Fitting a minibinder to a phage tail terminator protein

How do you grip a stretch of beta strands where greasy side chains lie among charged ones? Covering nonpolar surface is generally favorable, but covering a charge strips away its water, a cost that a polar partner has to repay. This site, on a phage tail terminator family protein from Aeromonas, poses that problem with phenylalanine and isoleucine set among acids, amides and arginines.

The target sequence is: MLEAAIIKIIKTSLNIDAYLGMVPEKAKRPALAMLTLNTTCRGSIERTETQRRDVIITFKVHANSTMEAKQIQAKLTRLFGDNFFDQDGIDYRYEMITTVVGANDTFAGTDYTASVDVHFNITETPLQ

The starting binder, a helical miniprotein of 64 residues, is: MTLEEIKQRLKDLVERIYDAEMAALRSQKYATPKGDEAERQRIKKAIVAAYKRMDRAIKWIDAQ

Structure prediction before any mutation:
């Protein structure tokens, strides 16, 4: 699963837990919520056994302070800014070309949040 | 031949060039010893550059 591969990359690179959709209320901060905004399949499937997809994911930072949230936002921007990753999942190898397409500060009442929008160009190759 | 047909043929060519470049870069990445971090980083940058060249070319063609 693509999202599991991305969660693993973030854990390995930044030692931060990431969760699909929302950070659970009881989860330890800092943490990331991952929201998939867009998925577009490319026509590469007709040429090879591999599949190509373009995915935009918003990472919302849930931190213990505004300073920590902005520090993690900067780390995410450096991690995913014009970069390449490969990661084996269960059924697929994922190759990812990443570009940061947005970074925003958001306040929701008393909450301190920051977000990074990342475009993932994904190539999925079956492992077996 | 219409303008739209020309644009589509050019985009197909650009994607074929990119696919060939990526195949070569994947082979280089596979052949690189895991301890050679400098070469692995060079290959990662080359991969990103190849993708960005392809993406810019596609966008330029679409804008014509």
């Amino acid at each position: 699963m693509l999202e599991a591969a991305i969660i693993k990359i973030i854990k390995t690179s930044l030692n931060i837990d990431a969760y699909l959709g929302m950070v659970p209320e009881k989860a330890k901060r800092p943490a990331l919520a991952m929201l998939t905004l867009n998925t577009t399949c490319r026509g590469s499937i007709e040429r090879t056994e591999t599949q190509r997809r373009d995915v935009i994911i918003t990472f919302k930072v849930h931190a213990n302070s505004t300073m920590e949230a902005k520090q993690i936002q900067a780390k995410l921007t450096r991690l995913f800014g014009d970069n390449f990753f490969d990661q084996d999942g269960i059924d697929y190898r994922y190759e990812m070309i990443t570009t940061v397409v947005g970074a925003n500060d958001t306040f929701a009442g008393t909450d301190y949040t920051a977000s990074v929008d990342v475009h993932f160009n994904i190539t999925e190759t079956p492992l077996q | 031949m219409t303008l739209e047909e020309i644009k589509q043929r050019l985009k197909d060519l650009v994607e074929r060039i990119y696919d060939a470049e990526m195949a070569a870069l994947r082979s280089q990445k596979y052949a690189t010893p895991k301890g050679d971090e400098a070469e692995r980083q060079r290959i990662k940058k080359a991969i990103v550059a190849a993708y960005k060249r392809m993406d810019r070319a596609i966008k330029w063609i679409d804008a014509q």

On the binder's first helix, Glu15, Arg26 and Lys29 form salt bridges with the target's Arg52, Glu95 and Asp86, respectively. On its second, Lys44, Ile47, Val48 and Tyr51 cover a target patch that includes Phe84 and Ile97, while Lys52 pairs with the target's Asp82.

Each step makes one or more swaps in the best design so far. Every structure and verdict here is a computer model's view of the interface, and none is a lab measurement.

Are Lys44Arg and Tyr51Met together likely to harm binding? Prediction: Yes, likely very harmful. Before the swaps, Lys44 leans on the target's Phe84, and Tyr51 lies against its Ile97 and Asn121. Afterward, the binder cannot be placed reliably. Trading a broad ring for a flexible chain may be costly, but neither swap is tested alone. The starting design stays.

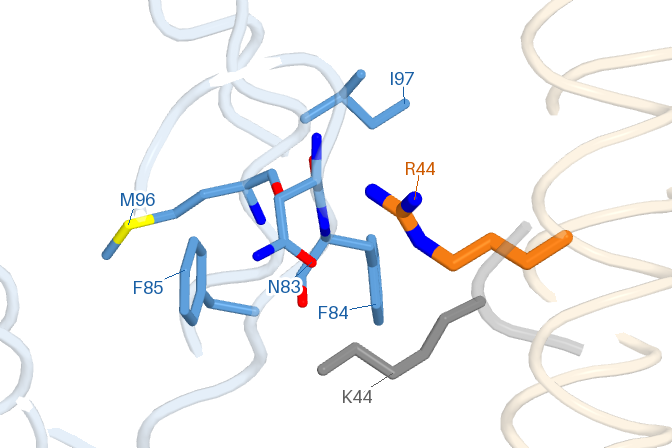
Lys44Arg overlaid on the earlier pose near target Asn83, Phe84 and Ile97, with the old side chain gray, the new one orange and target residues blue. Only one of the repeated predictions is pictured each time, with dashes for its possible hydrogen bonds; a bond that most other predictions lack is treated as absent in the text.

Might you tell me whether Asp19Trp, Arg26Tyr and Lys52Asn make this a weaker binder in the model? Prediction: Yes, a far weaker binder. The swaps remove the positive partners of the target's Glu95 and Asp82, and put a bulky ring where Asp19 grazes its Arg52. Lost charge pairing is a plausible cause, though there is no dependable new pose to inspect. All three are dropped.

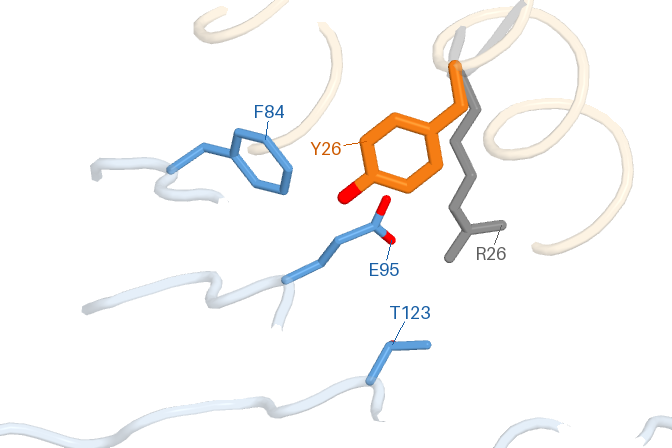
Arg26Tyr overlaid on the earlier pose, with target Phe84, Glu95 and Thr123.

Does the Lys29Leu variant retain less predicted affinity than the best design so far? Prediction: No, it holds more. Leucine gives up the salt bridge to the target's Asp86 but stays against Phe84, and the binder's Tyr30 gains a hydrogen bond to target Glu95. A nonpolar neighbor for the phenylalanine ring seems worth more than that charge pair. Leu29 is carried forward.

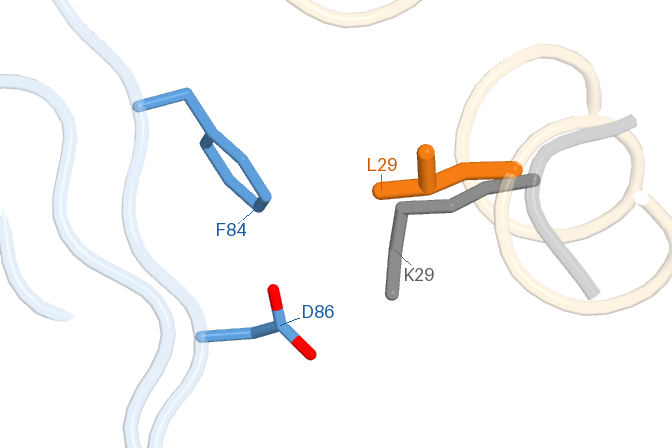
Lys29Leu beside target Phe84 and Asp86.

Is combining Met22Gln with Tyr30His likely to hurt binding? Prediction: No, likely beneficial. On the first helix, Met22 has no lasting contact, while Gln22 just reaches the target's Ile97. His30 loses tyrosine's hydrogen bonds to target Arg93 and Glu95, and binder Glu15 lets go of target Arg52. However, the binder's Arg26 now rests on Phe84 and hydrogen bonds to Thr123 of the target. That may outweigh the losses, though neither swap can claim the credit alone. Both are kept.

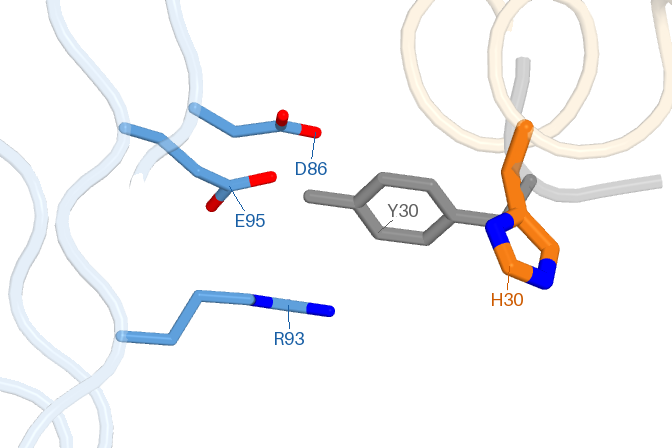
Tyr30His with target Asp86, Arg93 and Glu95.

Would Arg26Ser be expected to make this a weaker binder? Prediction: Yes, much weaker. Arginine spans the target's Phe84, Glu95 and Thr123, whereas serine manages only a hydrogen bond to Glu95. The missing reach and charge probably matter, and the return of the salt bridge from binder Glu15 to target Arg52 does not compensate. Arg26 stays.

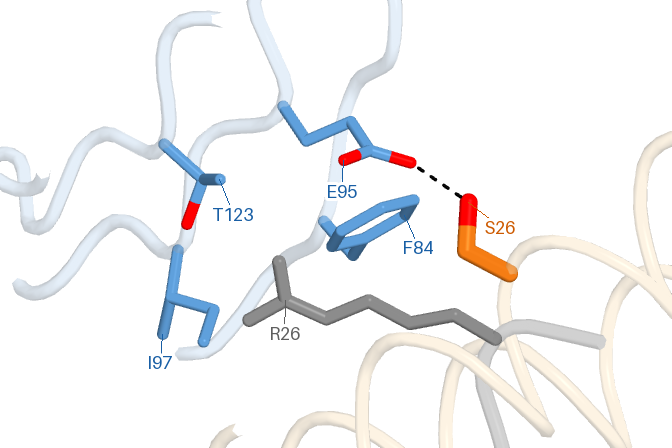
Arg26Ser with target Phe84, Glu95, Ile97 and Thr123.

Does a variant with Ser27Lys, His30Tyr and Lys45Gln retain less modelled affinity? Prediction: No, it holds more. Where histidine has no steady partner, the restored Tyr30 nestles against the target's Phe84, Asp86 and Arg93 and hydrogen bonds to Arg93 and Glu95. On the second helix, Gln45 replaces an unengaged lysine and hydrogen bonds to the backbone of target Asp82. Position 27 makes no lasting contact either way. Tyrosine's ring and hydroxyl look well suited to this mixed patch, but the gain belongs to the trio, which joins the best design so far.

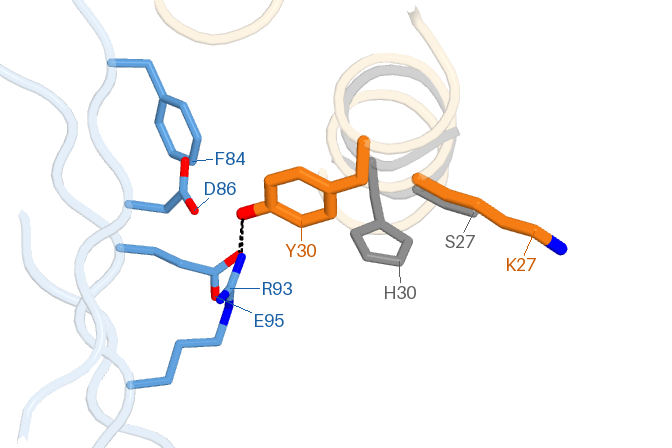
His30Tyr and Ser27Lys with target Phe84, Asp86, Arg93 and Glu95.

Are Arg16Gln and Gln22Tyr likely to be harmful to binding? Prediction: Yes, likely harmful. Position 16 stays unengaged. Tyr22 meets the target's Ile45 and hydrogen bonds to Glu95, and the binder shifts. Its Arg40 and Lys44 gain salt bridges to target Asp86, but its Arg26, Tyr30 and Tyr51 slip off the target's Phe84, Asp86 and His119, respectively. The new contacts may come at the price of a better overall fit. Neither swap is kept.

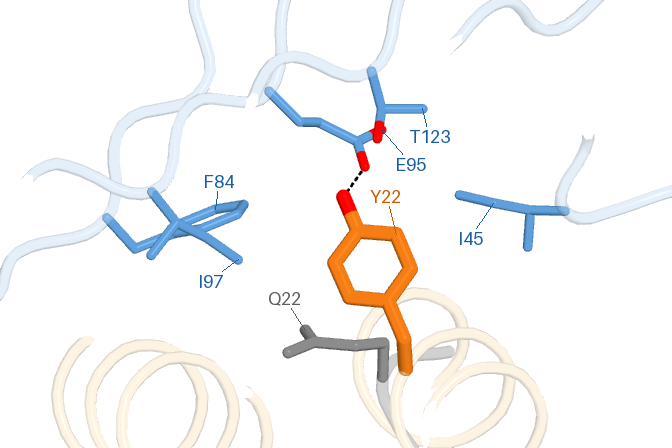
Gln22Tyr with target Ile45, Phe84, Glu95 and Ile97.

I wonder, does Arg26Met weaken the modelled binding? Prediction: Yes, it makes a far weaker binder. Methionine lies against the target's Phe84 and Glu95 as arginine does, but cannot form the salt bridge. The binder's Tyr30 and Tyr51 also lose touch with target Asp86 and His119. A long side chain without the charge appears insufficient, so arginine remains.

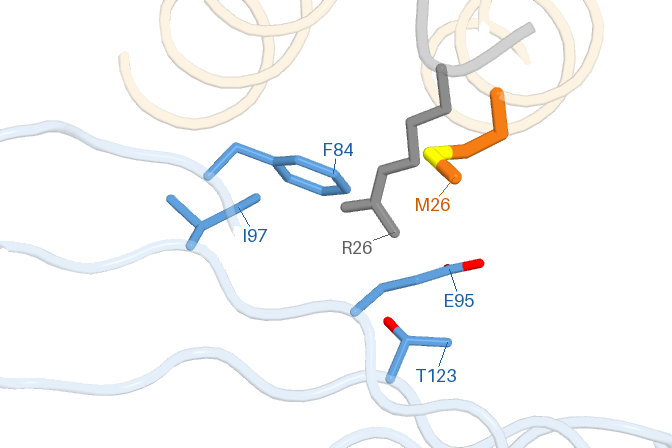
Arg26Met among target Phe84, Glu95, Ile97 and Thr123.

Does Arg16Gln alone leave less predicted affinity than the best design so far? Prediction: No, it retains about the same. Neither side chain at this first-helix position holds on to the target. This points to Gln22Tyr as the likely culprit when the two are paired. The design is left unchanged.

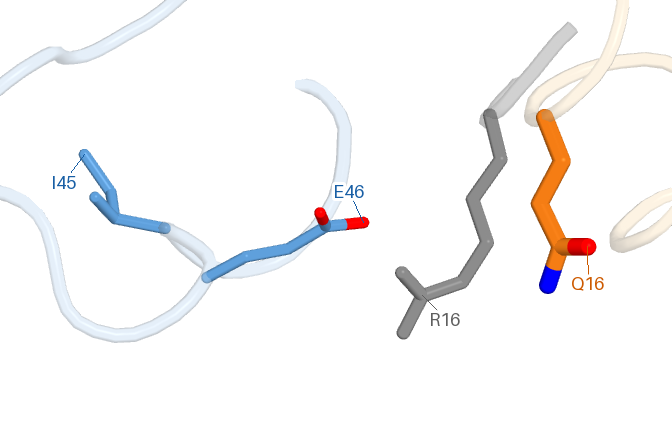
Arg16Gln with target Ile45 and Glu46.

Is Arg26Val likely to harm binding? Prediction: Yes, likely harmful. Valine still touches the target's Phe84 but abandons Glu95, and binder Tyr51 comes away from target His119. The lost charge pair again looks responsible, although the contacts do not explain why valine suffers less than methionine. The swap is discarded.

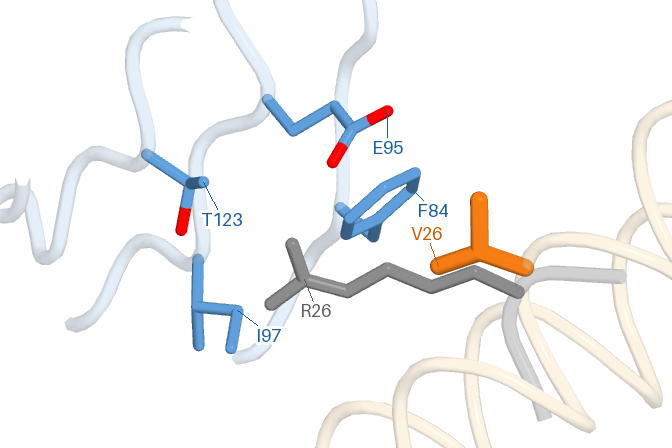
Arg26Val with target Phe84, Glu95, Ile97 and Thr123.

Could you tell me if Leu29Glu is expected to give a weaker binder? Prediction: Yes, a much weaker one. Leucine sits against the target's Phe84, while the glutamate variant finds no trustworthy pose. Since lysine here pairs with target Asp86, an acid would plausibly be repelled, besides being a poor neighbor for the ring. Leu29 stays.

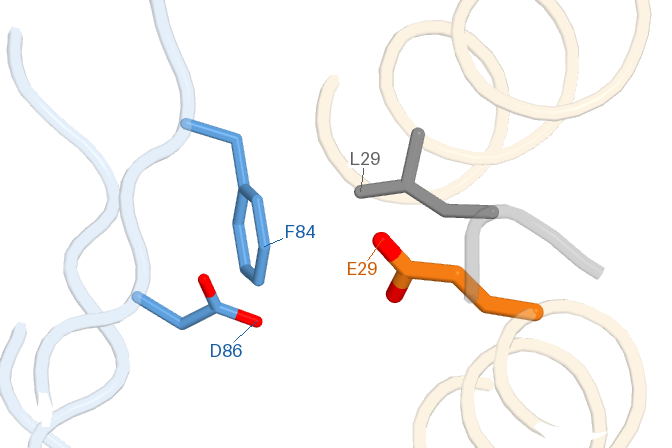
Leu29Glu with target Phe84 and Asp86.

Does the variant carrying Glu15Tyr and Arg26Thr retain less computed affinity? Prediction: Yes, it retains less. Glu15, by now salt bridged to the target's Arg42, becomes a ring that simply rests against it. Thr26 only skims target Arg47, Phe84 and Glu95, and binder Tyr51 loses target His119. Each swap removes a charge pair, so either could contribute. Both are dropped.

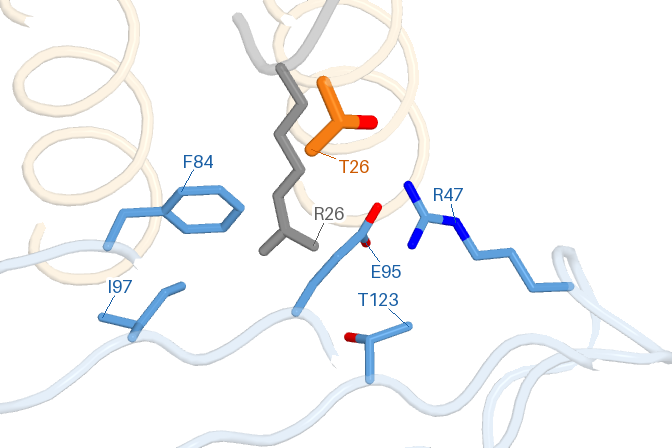
Arg26Thr with target Arg47, Phe84 and Glu95.

Are Arg16Gln, Tyr30Phe and Lys44Val together likely to damage binding? Prediction: Yes, likely very damaging. Lacking the hydroxyl, Phe30 makes no hydrogen bonds to the target's Arg93 or Glu95 and merely touches the latter. Position 44 moves from target Phe84 to Asp82 and Asn83. The whole binder shifts, bringing its Tyr18 to target Arg42 and Asp54 while its Arg26 and Ile47 leave Phe84. Uncovering that ring may explain much of the loss. The set is rejected.

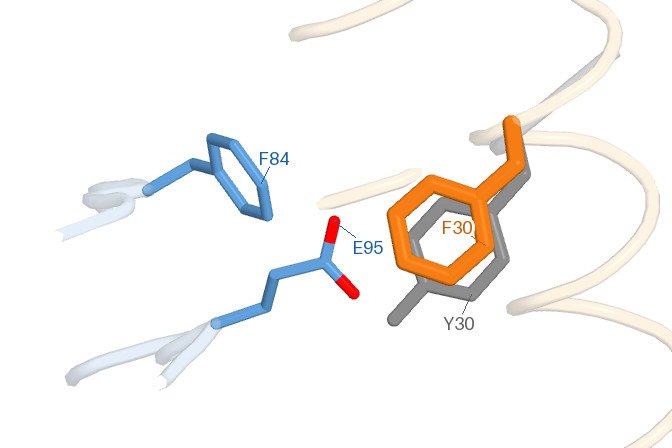
Tyr30Phe with target Phe84 and Glu95, the old binder overlaid on the new pose.

Would Tyr30Phe with Lys52Gln make a weaker binder in the model? Prediction: Yes, a weaker binder. Phe30 contacts the target's Asp86 and Glu95, again without tyrosine's hydrogen bonds. Gln52 turns the salt bridge with target Asp82 into a hydrogen bond, and binder Tyr51 parts from target His119. Both swaps plausibly serve the target's charges less well, and neither is carried forward.

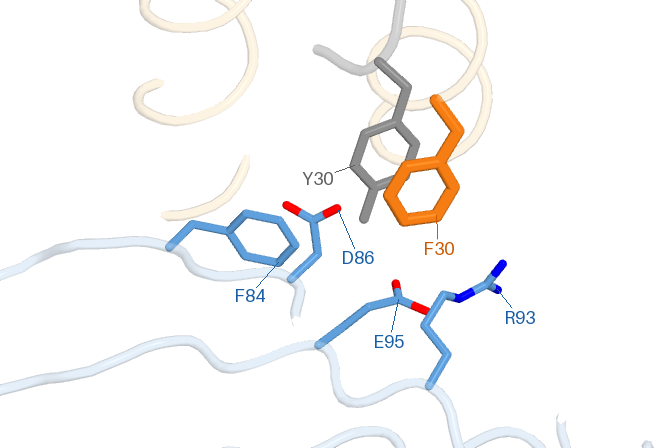
Tyr30Phe with target Phe84, Asp86, Arg93 and Glu95.

Do Glu15Thr, Ile47Leu and Tyr51Glu leave less predicted affinity? Prediction: Yes, far less. Beforehand, Glu15 pairs with the target's Arg42, Ile47 spans its Phe84 and Ile97, and Tyr51 covers its Ile97, His119 and Asn121. Afterward, the binder's placement is uncertain. An acid beside nonpolar Ile97 is a reasonable suspect, but the effects cannot be separated. The best design so far stands.

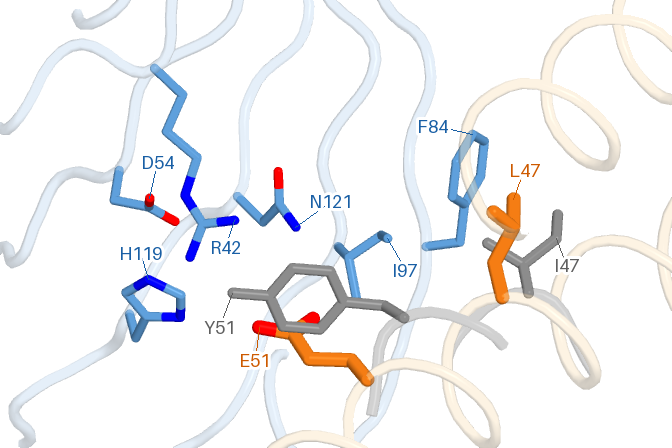
Tyr51Glu and Ile47Leu with target Phe84, Ile97, His119 and Asn121.

Is Gln22Met likely to be harmful to binding? Prediction: Yes, likely harmful. Returning to methionine exchanges a faint contact with the target's Ile97 for faint ones with Phe84 and Glu95. Meanwhile, binder Arg26 leaves Phe84 and binder Tyr51 leaves target His119. Glutamine may help indirectly, by letting other side chains settle, and it stays.

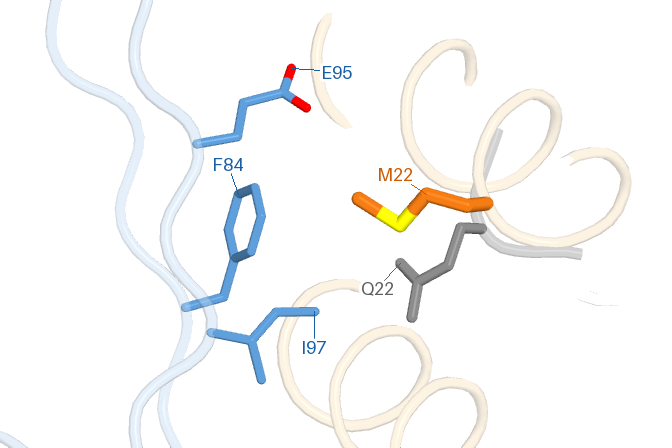
Gln22Met with target Phe84, Glu95 and Ile97.

I wonder whether Arg26Leu plus Gln45Pro is expected to weaken the binder? Prediction: Yes, greatly. Leucine keeps contact with the target's Phe84 and Glu95 but forfeits the salt bridge. Proline loses the hydrogen bond to the backbone of target Asp82 and may also distort the second helix. A new salt bridge from binder Arg40 to target Asp86 does not rescue the pair, which is discarded.

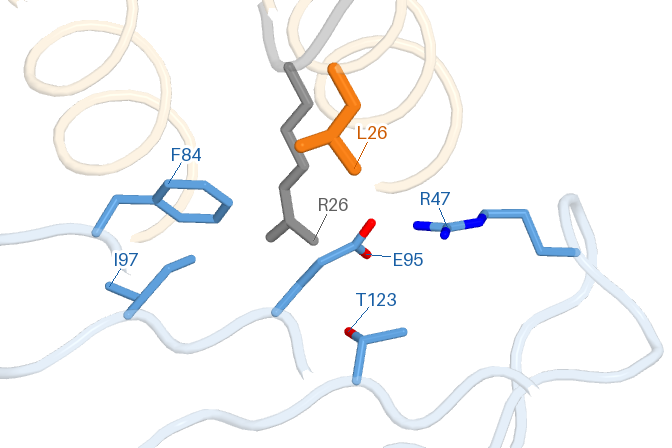
Arg26Leu with target Arg47, Phe84 and Glu95.

Does the Gln45Asp variant retain less modelled affinity than the best design so far? Prediction: No, it retains about the same. Aspartate loses the backbone hydrogen bond and only brushes the target's Asp82. The binder's Gln41 gains a hydrogen bond to target Asn83, perhaps balancing the loss. Gln45 stays.

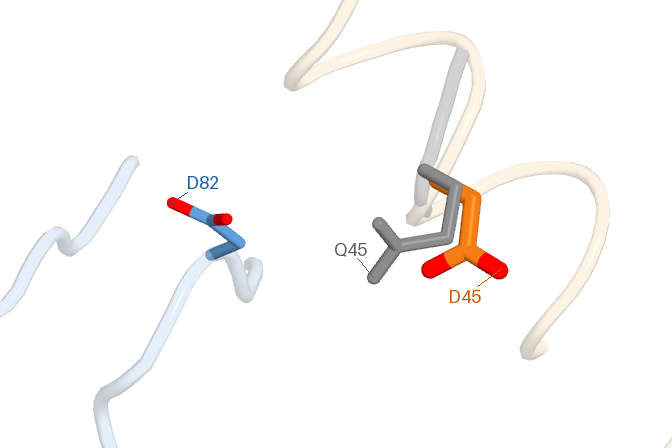
Gln45Asp beside target Asp82.

The overall best design comes from the step combining Ser27Lys, His30Tyr and Lys45Gln. It differs from the start by Met22Gln, Ser27Lys, Lys29Leu and Lys45Gln, and is predicted to be a far better binder, with a confidently modelled interface.

Its sequence is: MTLEEIKQRLKDLVERIYDAEQAALRKQLYATPKGDEAERQRIKQAIVAAYKRMDRAIKWIDAQ

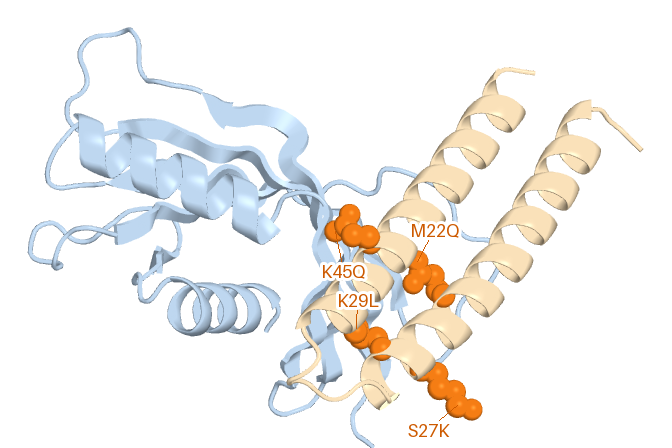
The final complex, with the target pale blue, the binder pale orange and side chains that differ from the start as orange spheres.

The predictions favor a binder that surrounds the target's Phe84 while giving nearby charges a partner. On the first helix, that means arginine at 26 to reach both the ring and target Glu95, nonpolar leucine at 29, and tyrosine at 30 to hydrogen bond with target Arg93 and Glu95, although position 30 is only ever changed alongside others. Glutamine is preferred at 22 despite its light contact. The binder's Glu15 and Asp19 supply acids for the target's Arg42 and Arg52.

On the second helix, the favored design covers target Phe84 and Ile97 with Lys44, Ile47 and aromatic Tyr51, and meets target Asp82 with Val48 and positive Lys52. None of these is varied alone, so their individual worth is less certain. Position 45 accepts glutamine or aspartate, and position 16 arginine or glutamine. The predictions argue against uncharged replacements for Arg26, an acid at 29, methionine or probably tyrosine at 22, and combinations that gain new contacts while pulling side chains away from the target's Phe84.